# A nanobody against a ferredoxin domain, swap by swap

The target is a (2Fe-2S) ferredoxin domain-containing protein from a Planctomycetota bacterium. The site spans a helix near its C-terminus, the tail beyond it, and neighboring strands and loops. Every structure and binding effect here is computed, not measured.

Target sequence: MTKLVYVCDGGDCAEKGSVELFETLRAKLAEIDPKEQRLRLRKYPCFGGCEHGINITVWPDRVFYSKITANDLDDVVDNIERDAPRIERLCGHVKPDVEEILWQMLDSPY

Starting nanobody: QVQLVESGGGLVQAGGSLRLSCAASGSISRIYLRGWYRQAPGKQRELVAAIVSNGYTVYADSVKGRFTISRDNAKNTVYLQMNSLKPGDTAVYYCNLIQYEGEDLYLYWGQGTQVTVSS

The predicted pose of the binder on its target:
Amino acid sequence: MTKLVYVCDGGDCAEKGSVELFETLRAKLAEIDPKEQRLRLRKYPCFGGCEHGINITVWPDRVFYSKITANDLDDVVDNIERDAPRIERLCGHVKPDVEEILWQMLDSPY
Amino acid sequence: QVQLVESGGGLVQAGGSLRLSCAASGSISRIYLRGWYRQAPGKQRELVAAIVSNGYTVYADSVKGRFTISRDNAKNTVYLQMNSLKPGDTAVYYCNLIQYEGEDLYLYWGQGTQVTVSS
Repeated sequence: MTKLVYVCDGGDCAEKGSVELFETLRAKLAEIDPKEQRLRLRKYPCFGGCEHGINITVWPDRVFYSKITANDLDDVVDNIERDAPRIERLCGHVKPDVEEILWQMLDSPY
Repeated sequence: QVQLVESGGGLVQAGGSLRLSCAASGSISRIYLRGWYRQAPGKQRELVAAIVSNGYTVYADSVKGRFTISRDNAKNTVYLQMNSLKPGDTAVYYCNLIQYEGEDLYLYWGQGTQVTVSS
């Protein structure tokens, strides 16, 4: 089952290093899924929730991690690859109704 | 490219109402989200209200019960009905639109409209 991994992009996220973090994440995902058959990396435009740092989200798992730094990426990649329990220290920083904006769109058939 | 034009801002007394409009034109595709944001001088831009393509809405706590987001898809227009206005609602209000262009999401902003609430 293909997973969509999103990194927030633009605005406040870029000032906090999201472009560099995206490229680091891309490289790490390419090591475990070089043909992008299992994991697809995407960017999403900031619409809220970025004041708590850079976000990484995973669909269809509905995982919403915040306050991401480069030091977190190995744990995040391992979690995504193994379907491991959520990394609790990275969860719960964004208001649930703001997180739900993303899920309402990604769960849509279109 | 998509262009967004806000209108309906102005000066209003506390307790009054305004209705903002945001008309979208250009290469409209599958719209994911339309929202209203505001920025007061010296403050960060904040989400006021958003409506997802499936009708799901979100409001900032400070405006719940007073503001209502709505849309007219035939006109590619989103509205913000602002009731019981307070001086703290004074800000430049921006609309935005996020749409799919292929599999990617693209964000567009309007130029902003000033809302000033006098006591």

Numbering runs sequentially along each chain and follows no antibody scheme. Every swap is made in the nanobody, on the best version so far, called the working design.

## CDR2 and the helix

The first swap is Tyr56Gln, in CDR2, where the tyrosine lies against Glu100 and Gln104 of the target helix. The variant is predicted to bind worse than the working design and is dropped. It yields no reliable model of the complex, so its contacts are unknown. Plausibly, a flexible glutamine cannot replace the broad ring resting on the helix.

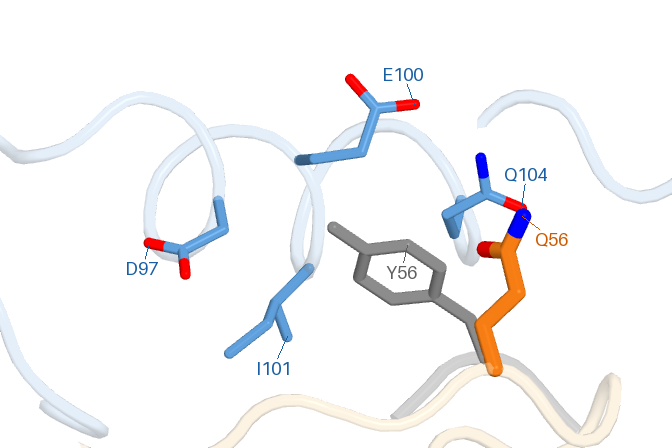
Tyr56Gln, overlaid on the earlier design's pose near target Asp97, Glu100, Ile101 and Gln104, with the old side chain gray, the new one orange and target residues blue. Each close-up shows one of several predicted models, with close polar atoms joined by dashes; only those that persist from model to model count as bonds in the text.

## CDR3 between strand and tail

Leu105Phe changes a CDR3 residue that touches only the target's Pro45. For predicted binding, the swap is beneficial, and it is kept. Phenylalanine holds on to Pro45 and also reaches target Met105 and Leu106. The larger ring probably fills a hydrophobic pocket between strand and helix.

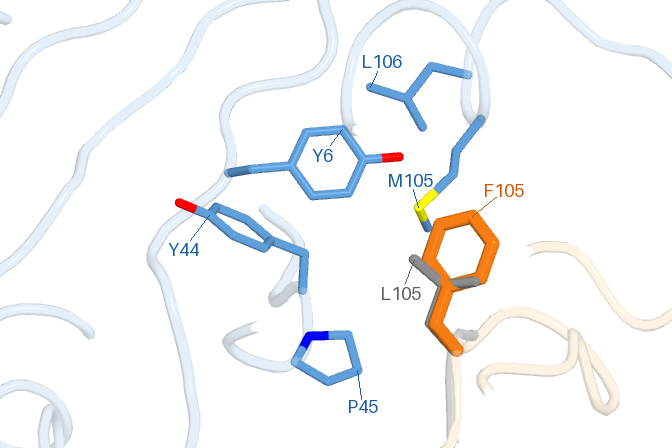
Leu105Phe with target Tyr6, Tyr44, Pro45, Met105 and Leu106.

Tyr100Arg and Gly102Leu together replace CDR3 residues that make no lasting contact with the target. Given these swaps, the variant is expected to surpass the working design, and both carry forward. Arg100 hydrogen-bonds to the backbone of target Met105 and Leu106 and leans on Leu106 and Tyr110. The nanobody's Leu102 meets target Tyr110 through packing and a backbone hydrogen bond. Engaging the helix end and tail may explain the gain, though neither swap can be credited alone.

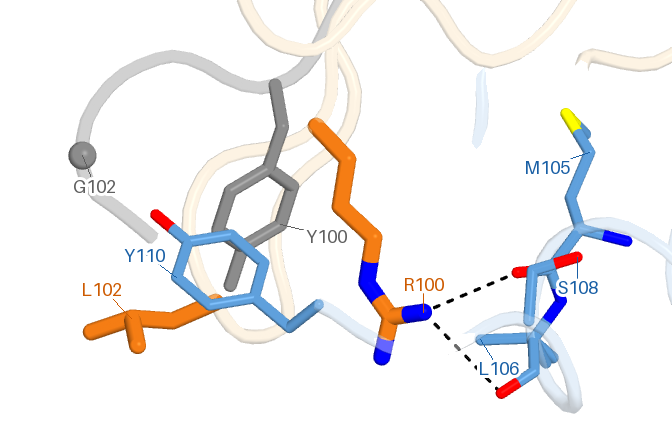
Tyr100Arg and Gly102Leu with target Met105, Leu106, Ser108 and Tyr110.

Next come Asn54Tyr and Ile98Trp. In CDR2, Asn54 hydrogen-bonds to target Gln104, while in CDR3, Ile98 sits against target Pro45, Phe47 and Met105. The variant shows sharply reduced predicted binding and is discarded. Tyr54 gives up the hydrogen bond and rests on target Ser108 and Pro109. Trp98 keeps the old partners and adds Cys46, but the nanobody's Arg30 and Leu102 lose their hydrogen bonds to target Tyr110. Either bulky ring could be nudging the loops out of position.

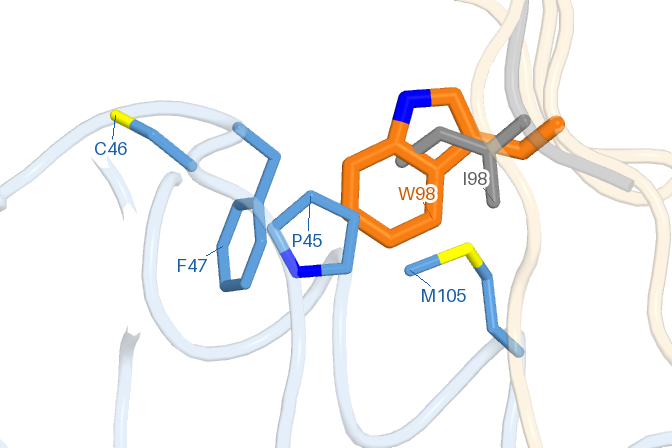
Ile98Trp with target Pro45, Cys46, Phe47 and Met105.

Tyr32Asn and Glu103Lys involve CDR1 and CDR3. Tyr32 touches target Met105 and Ser108 and hydrogen-bonds to the Pro109 backbone. Glu103 forms salt bridges with target Arg40 and Arg42, touches Leu4 and makes a backbone hydrogen bond to Tyr6. The variant is predicted to perform better and becomes the working design.

Lys103 loses the salt bridges but retains target Leu4 and Tyr6, adding Trp59 and a hydrogen bond to the Leu106 backbone. Asn32 lies against target Met105 and Tyr110, and the nanobody's Ile31 and Ser53 gain hydrogen bonds to Tyr110. The new fit seems to outweigh the lost charge pairing, whichever swap is responsible.

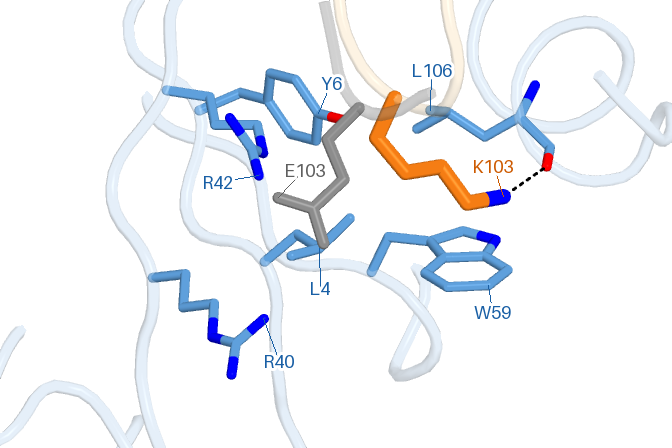
Glu103Lys with target Leu4, Tyr6, Arg40, Arg42, Trp59 and Leu106.

Lys103His alters that lysine, with its links to target Leu4, Tyr6, Trp59 and Leu106. The computed effect on binding is neutral, so lysine stays. Histidine keeps only the Leu4 contact and the backbone bond to Tyr6. The nanobody's Ile31, Asn32 and Ser53 let go of target Tyr110 while its Leu102 picks it up. Lysine's longer reach appears dispensable.

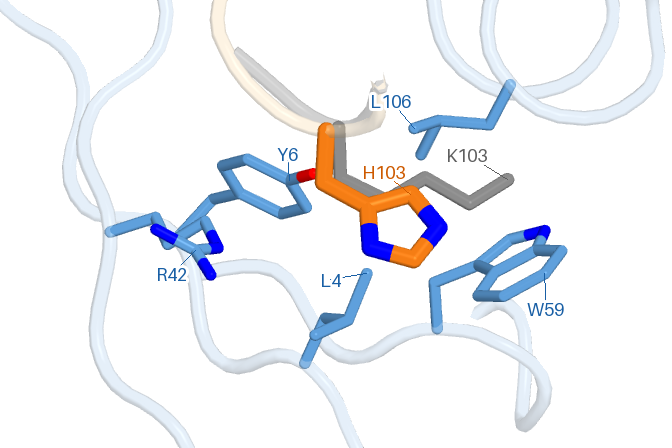
Lys103His with target Leu4, Tyr6, Arg42, Trp59 and Leu106.

Phe105Tyr adds a hydroxyl to a ring now surrounded by the target's Tyr6, Tyr44, Pro45, Leu102, Met105 and Leu106. The variant is expected to fall far short of the working design and is set aside. Tyrosine touches only Pro45, Met105 and Leu106. The pocket probably lacks room or a polar partner for the hydroxyl, which would keep the ring from seating fully.

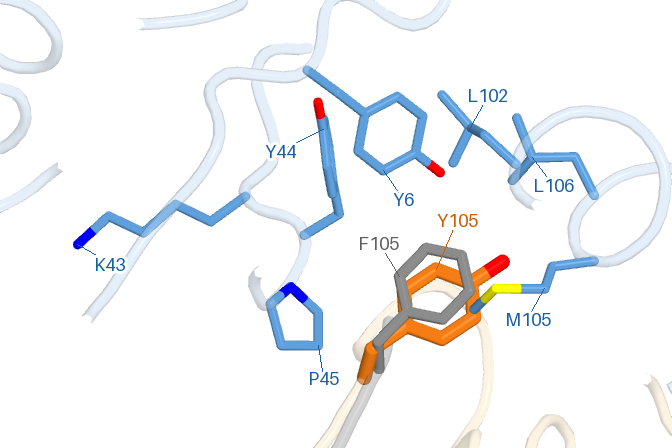
Phe105Tyr with target Tyr6, Tyr44, Pro45, Leu102, Met105 and Leu106.

Arg100Val shortens a side chain that hydrogen-bonds to the target's Met105 backbone and rests on Tyr110. Predicted binding is essentially unchanged, and arginine remains. Valine only grazes target Met105, Leu106 and Tyr110, while nanobody residues 102 and 103 gain backbone hydrogen bonds to target Arg42. Either those compensate or arginine's own contacts are worth little.

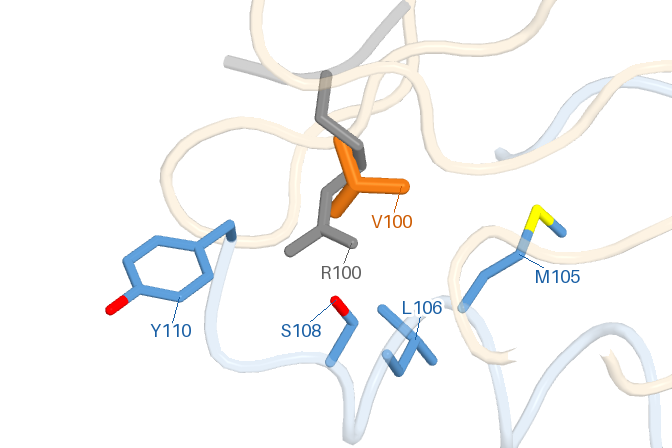
Arg100Val with target Met105, Leu106, Ser108 and Tyr110.

## Across the helix and its tail

Asn54Ser and Phe105Leu shrink both the hydrogen-bond partner of target Gln104 and the ring in the pocket beside target Pro45. The variant is predicted to perform far worse than the working design and is dropped. Ser54 preserves the hydrogen bond, but the nanobody's Leu105 reaches only Pro45. Since this undoes the earlier Leu105Phe gain, an underfilled pocket is the likelier cause.

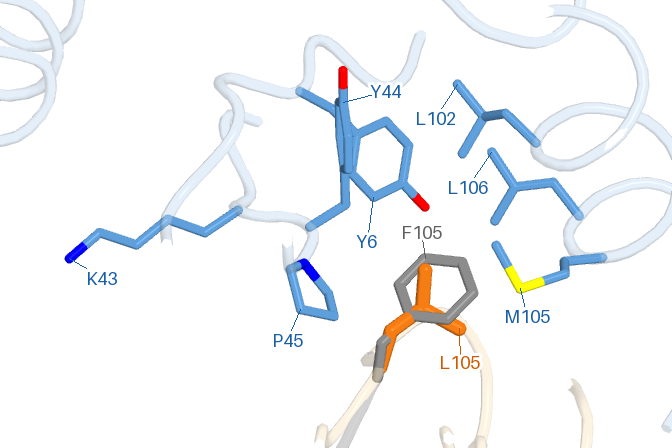
Phe105Leu with target Tyr6, Tyr44, Pro45, Leu102, Met105 and Leu106.

Ser53Ile replaces a CDR2 serine that hydrogen-bonds to target Tyr110. For modelled binding, the swap is detrimental, so serine stays. Isoleucine merely brushes target Ser108, and the nanobody's Ile31 and Asn32 also lose Tyr110. Those same contacts vanish harmlessly with Lys103His, so they do not explain the drop alone. A branched, greasy side chain may simply fit poorly here.

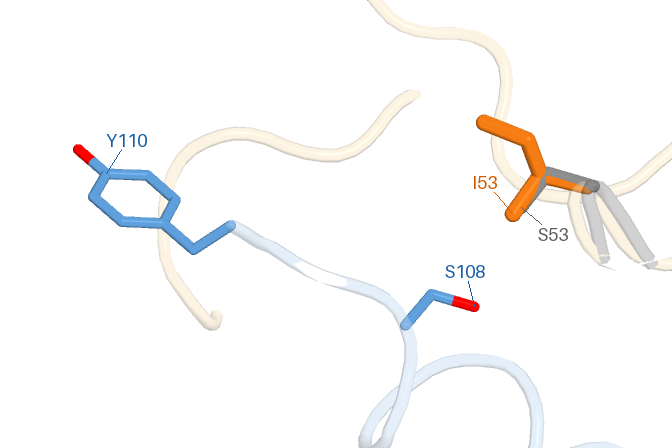
Ser53Ile with target Ser108 and Tyr110.

Asn32Phe and Arg100Tyr put aromatic rings at positions that each contact target Met105 and Tyr110. With both swaps, the variant is expected to bind far less well than the working design, and neither is kept. Phe32 lies on target Gln104 and Met105, without Tyr110. Tyr100 keeps the bond to the target's Met105 backbone and packs along Met105, Leu106, Ser108 and Tyr110. The contacts offer no clear explanation, though the rings may crowd the tail.

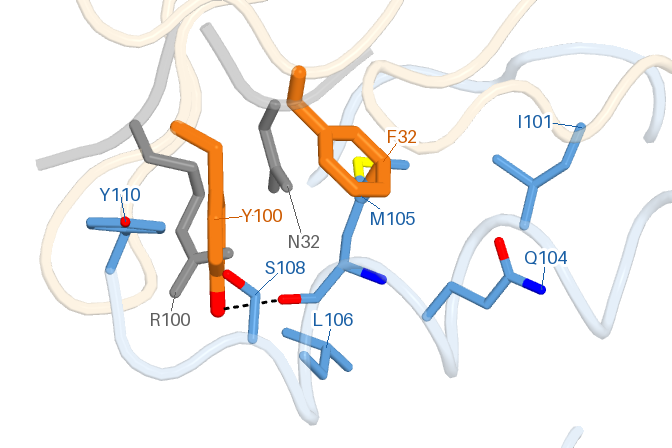
Arg100Tyr and Asn32Phe with target Gln104, Met105, Leu106, Ser108 and Tyr110.

## The pocket and its surroundings

Ala50Gly trims a CDR2 residue in faint contact with target Ile101, while Phe105Pro replaces the pocket's ring. The variant shows greatly reduced predicted binding and is discarded. Gly50 has no stable partner, and Pro105 touches just target Tyr44 and Pro45. The nanobody's Tyr37 also loses its hydrogen bond to the target's Phe47 backbone. Proline likely leaves a cavity and may distort CDR3, although glycine could contribute to the loss.

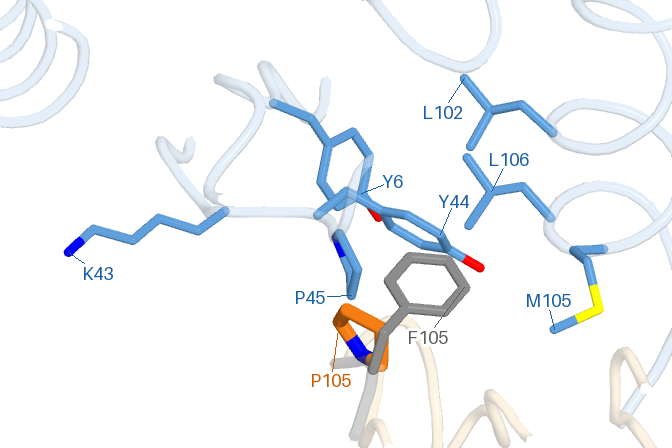
Phe105Pro with target Tyr6, Tyr44, Pro45, Leu102, Met105 and Leu106.

Phe105Asp exchanges the same ring, wedged between the target's strands and helix, for a short acid. The variant is predicted to perform far worse, so phenylalanine stays. Aspartate makes only a glancing contact with target Pro45. It is probably too small for the pocket, and burying its charge among hydrophobic side chains would be costly.

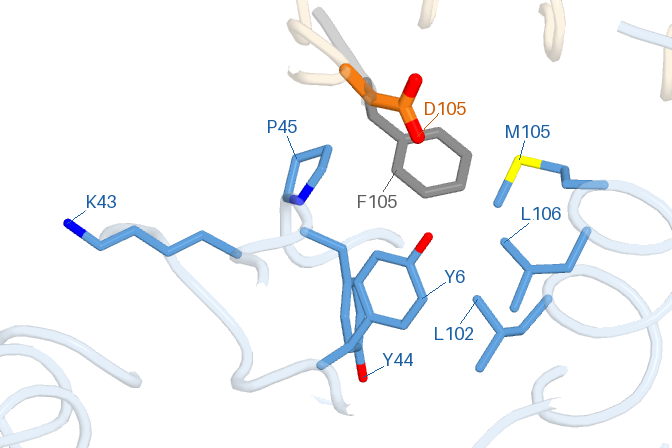
Phe105Asp with target Tyr6, Tyr44, Pro45, Leu102, Met105 and Leu106.

## Along the length of the helix

Val58Asn changes a CDR2 residue resting on target Asp97 and Ile101. The swap is neutral for predicted binding, and valine is retained. Asparagine still touches Ile101 and hydrogen-bonds to both the side chain and backbone of Asp97. Those bonds may only repay the cost of pulling polar groups away from water.

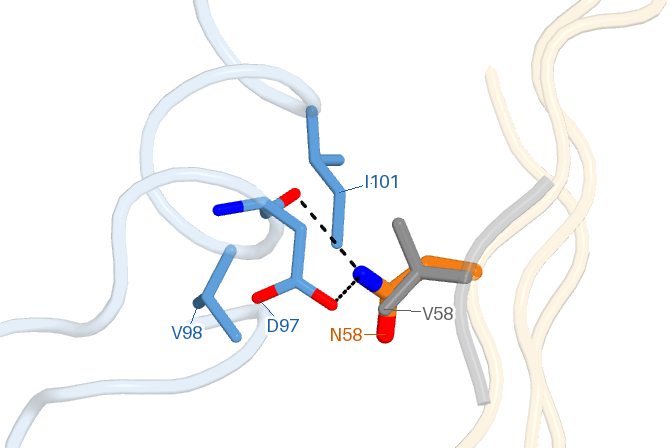
Val58Asn with target Asp97, Val98 and Ile101.

Asn32Arg and Leu33Ile change CDR1 neighbors that both touch target Met105, with Asn32 also meeting Tyr110. The variant is expected to fall well short of the working design and is dropped. Arg32 only skims target Gln104, Met105 and Ser108, while Ile33 contacts Ile101 and Met105. The nanobody's Arg100 also ends up near target Arg42. Poor fit and charge repulsion are both plausible, and the swaps cannot be separated.

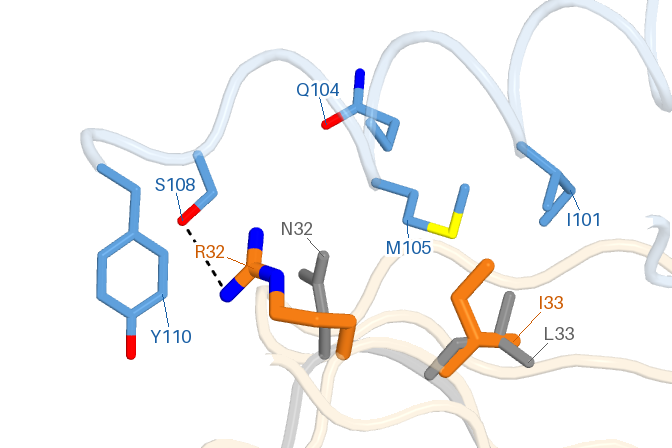
Asn32Arg and Leu33Ile with target Ile101, Gln104, Met105, Ser108 and Tyr110.

Arg100Ala and Leu102Asn revisit CDR3, where Arg100 contacts target Met105 and Tyr110 and the nanobody's Leu102 now hardly reaches Tyr110. The variant shows about the same predicted binding, leaving the working design in place. Ala100 still touches target Tyr110, and Asn102 makes a backbone hydrogen bond to target Arg42. The nanobody's Asn32 gains hydrogen bonds to target Ser108 and the Met105 backbone. This edge of the interface seems able to trade one set of contacts for another.

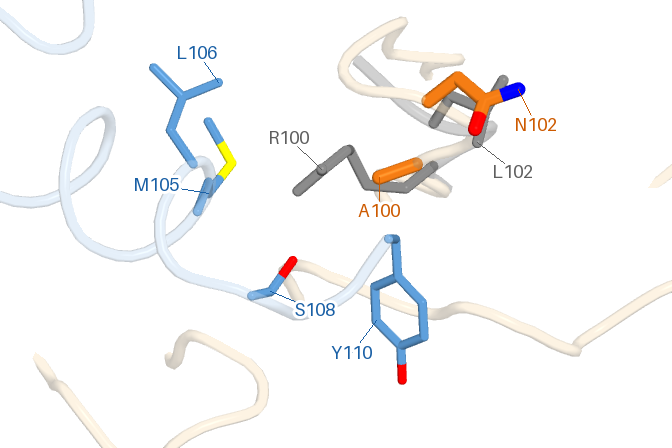
Arg100Ala and Leu102Asn with target Met105, Leu106, Ser108 and Tyr110.

## What this target wants

The best design carries Tyr32Asn, Tyr100Arg, Gly102Leu, Glu103Lys and Leu105Phe. It is predicted to bind far better than the starting nanobody, with a confidently modelled interface.

Final nanobody: QVQLVESGGGLVQAGGSLRLSCAASGSISRINLRGWYRQAPGKQRELVAAIVSNGYTVYADSVKGRFTISRDNAKNTVYLQMNSLKPGDTAVYYCNLIQRELKDFYLYWGQGTQVTVSS

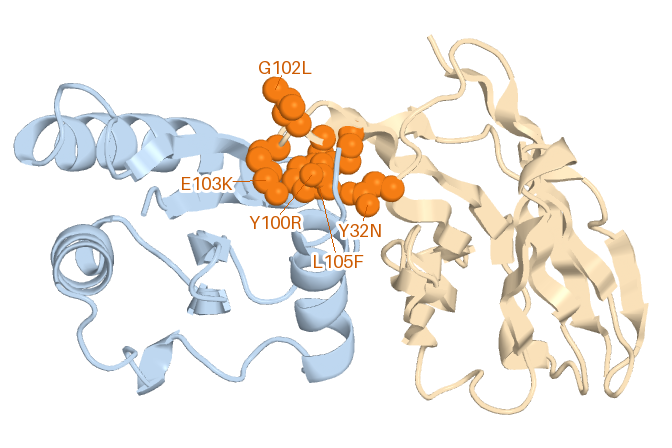
The whole final complex, with the target pale blue, the nanobody pale orange and side chains that differ from the start as orange spheres.

Above all, the predictions favor phenylalanine at nanobody position 105, filling the pocket lined by target Tyr6, Tyr44, Pro45, Leu102, Met105 and Leu106. Every variant with a smaller, charged or hydroxyl-bearing residue there fares worse.

Along the target helix, they favor the nanobody's aromatic Tyr56 and, more tentatively, a small hydrogen-bonding residue at 54 facing target Gln104. Beside the tail, they prefer serine to isoleucine at 53 and lean toward a compact asparagine at 32. Large side chains at 32, 54 and 98 look risky, though that evidence comes from paired swaps.

Other nanobody positions are more forgiving in the models. Position 58 takes valine or asparagine, 103 takes lysine or histidine, and 100 tolerates valine, or alanine alongside Asn102. Extra hydrogen bonds and salt bridges do not reliably improve predicted binding here, so a well-filled pocket comes first.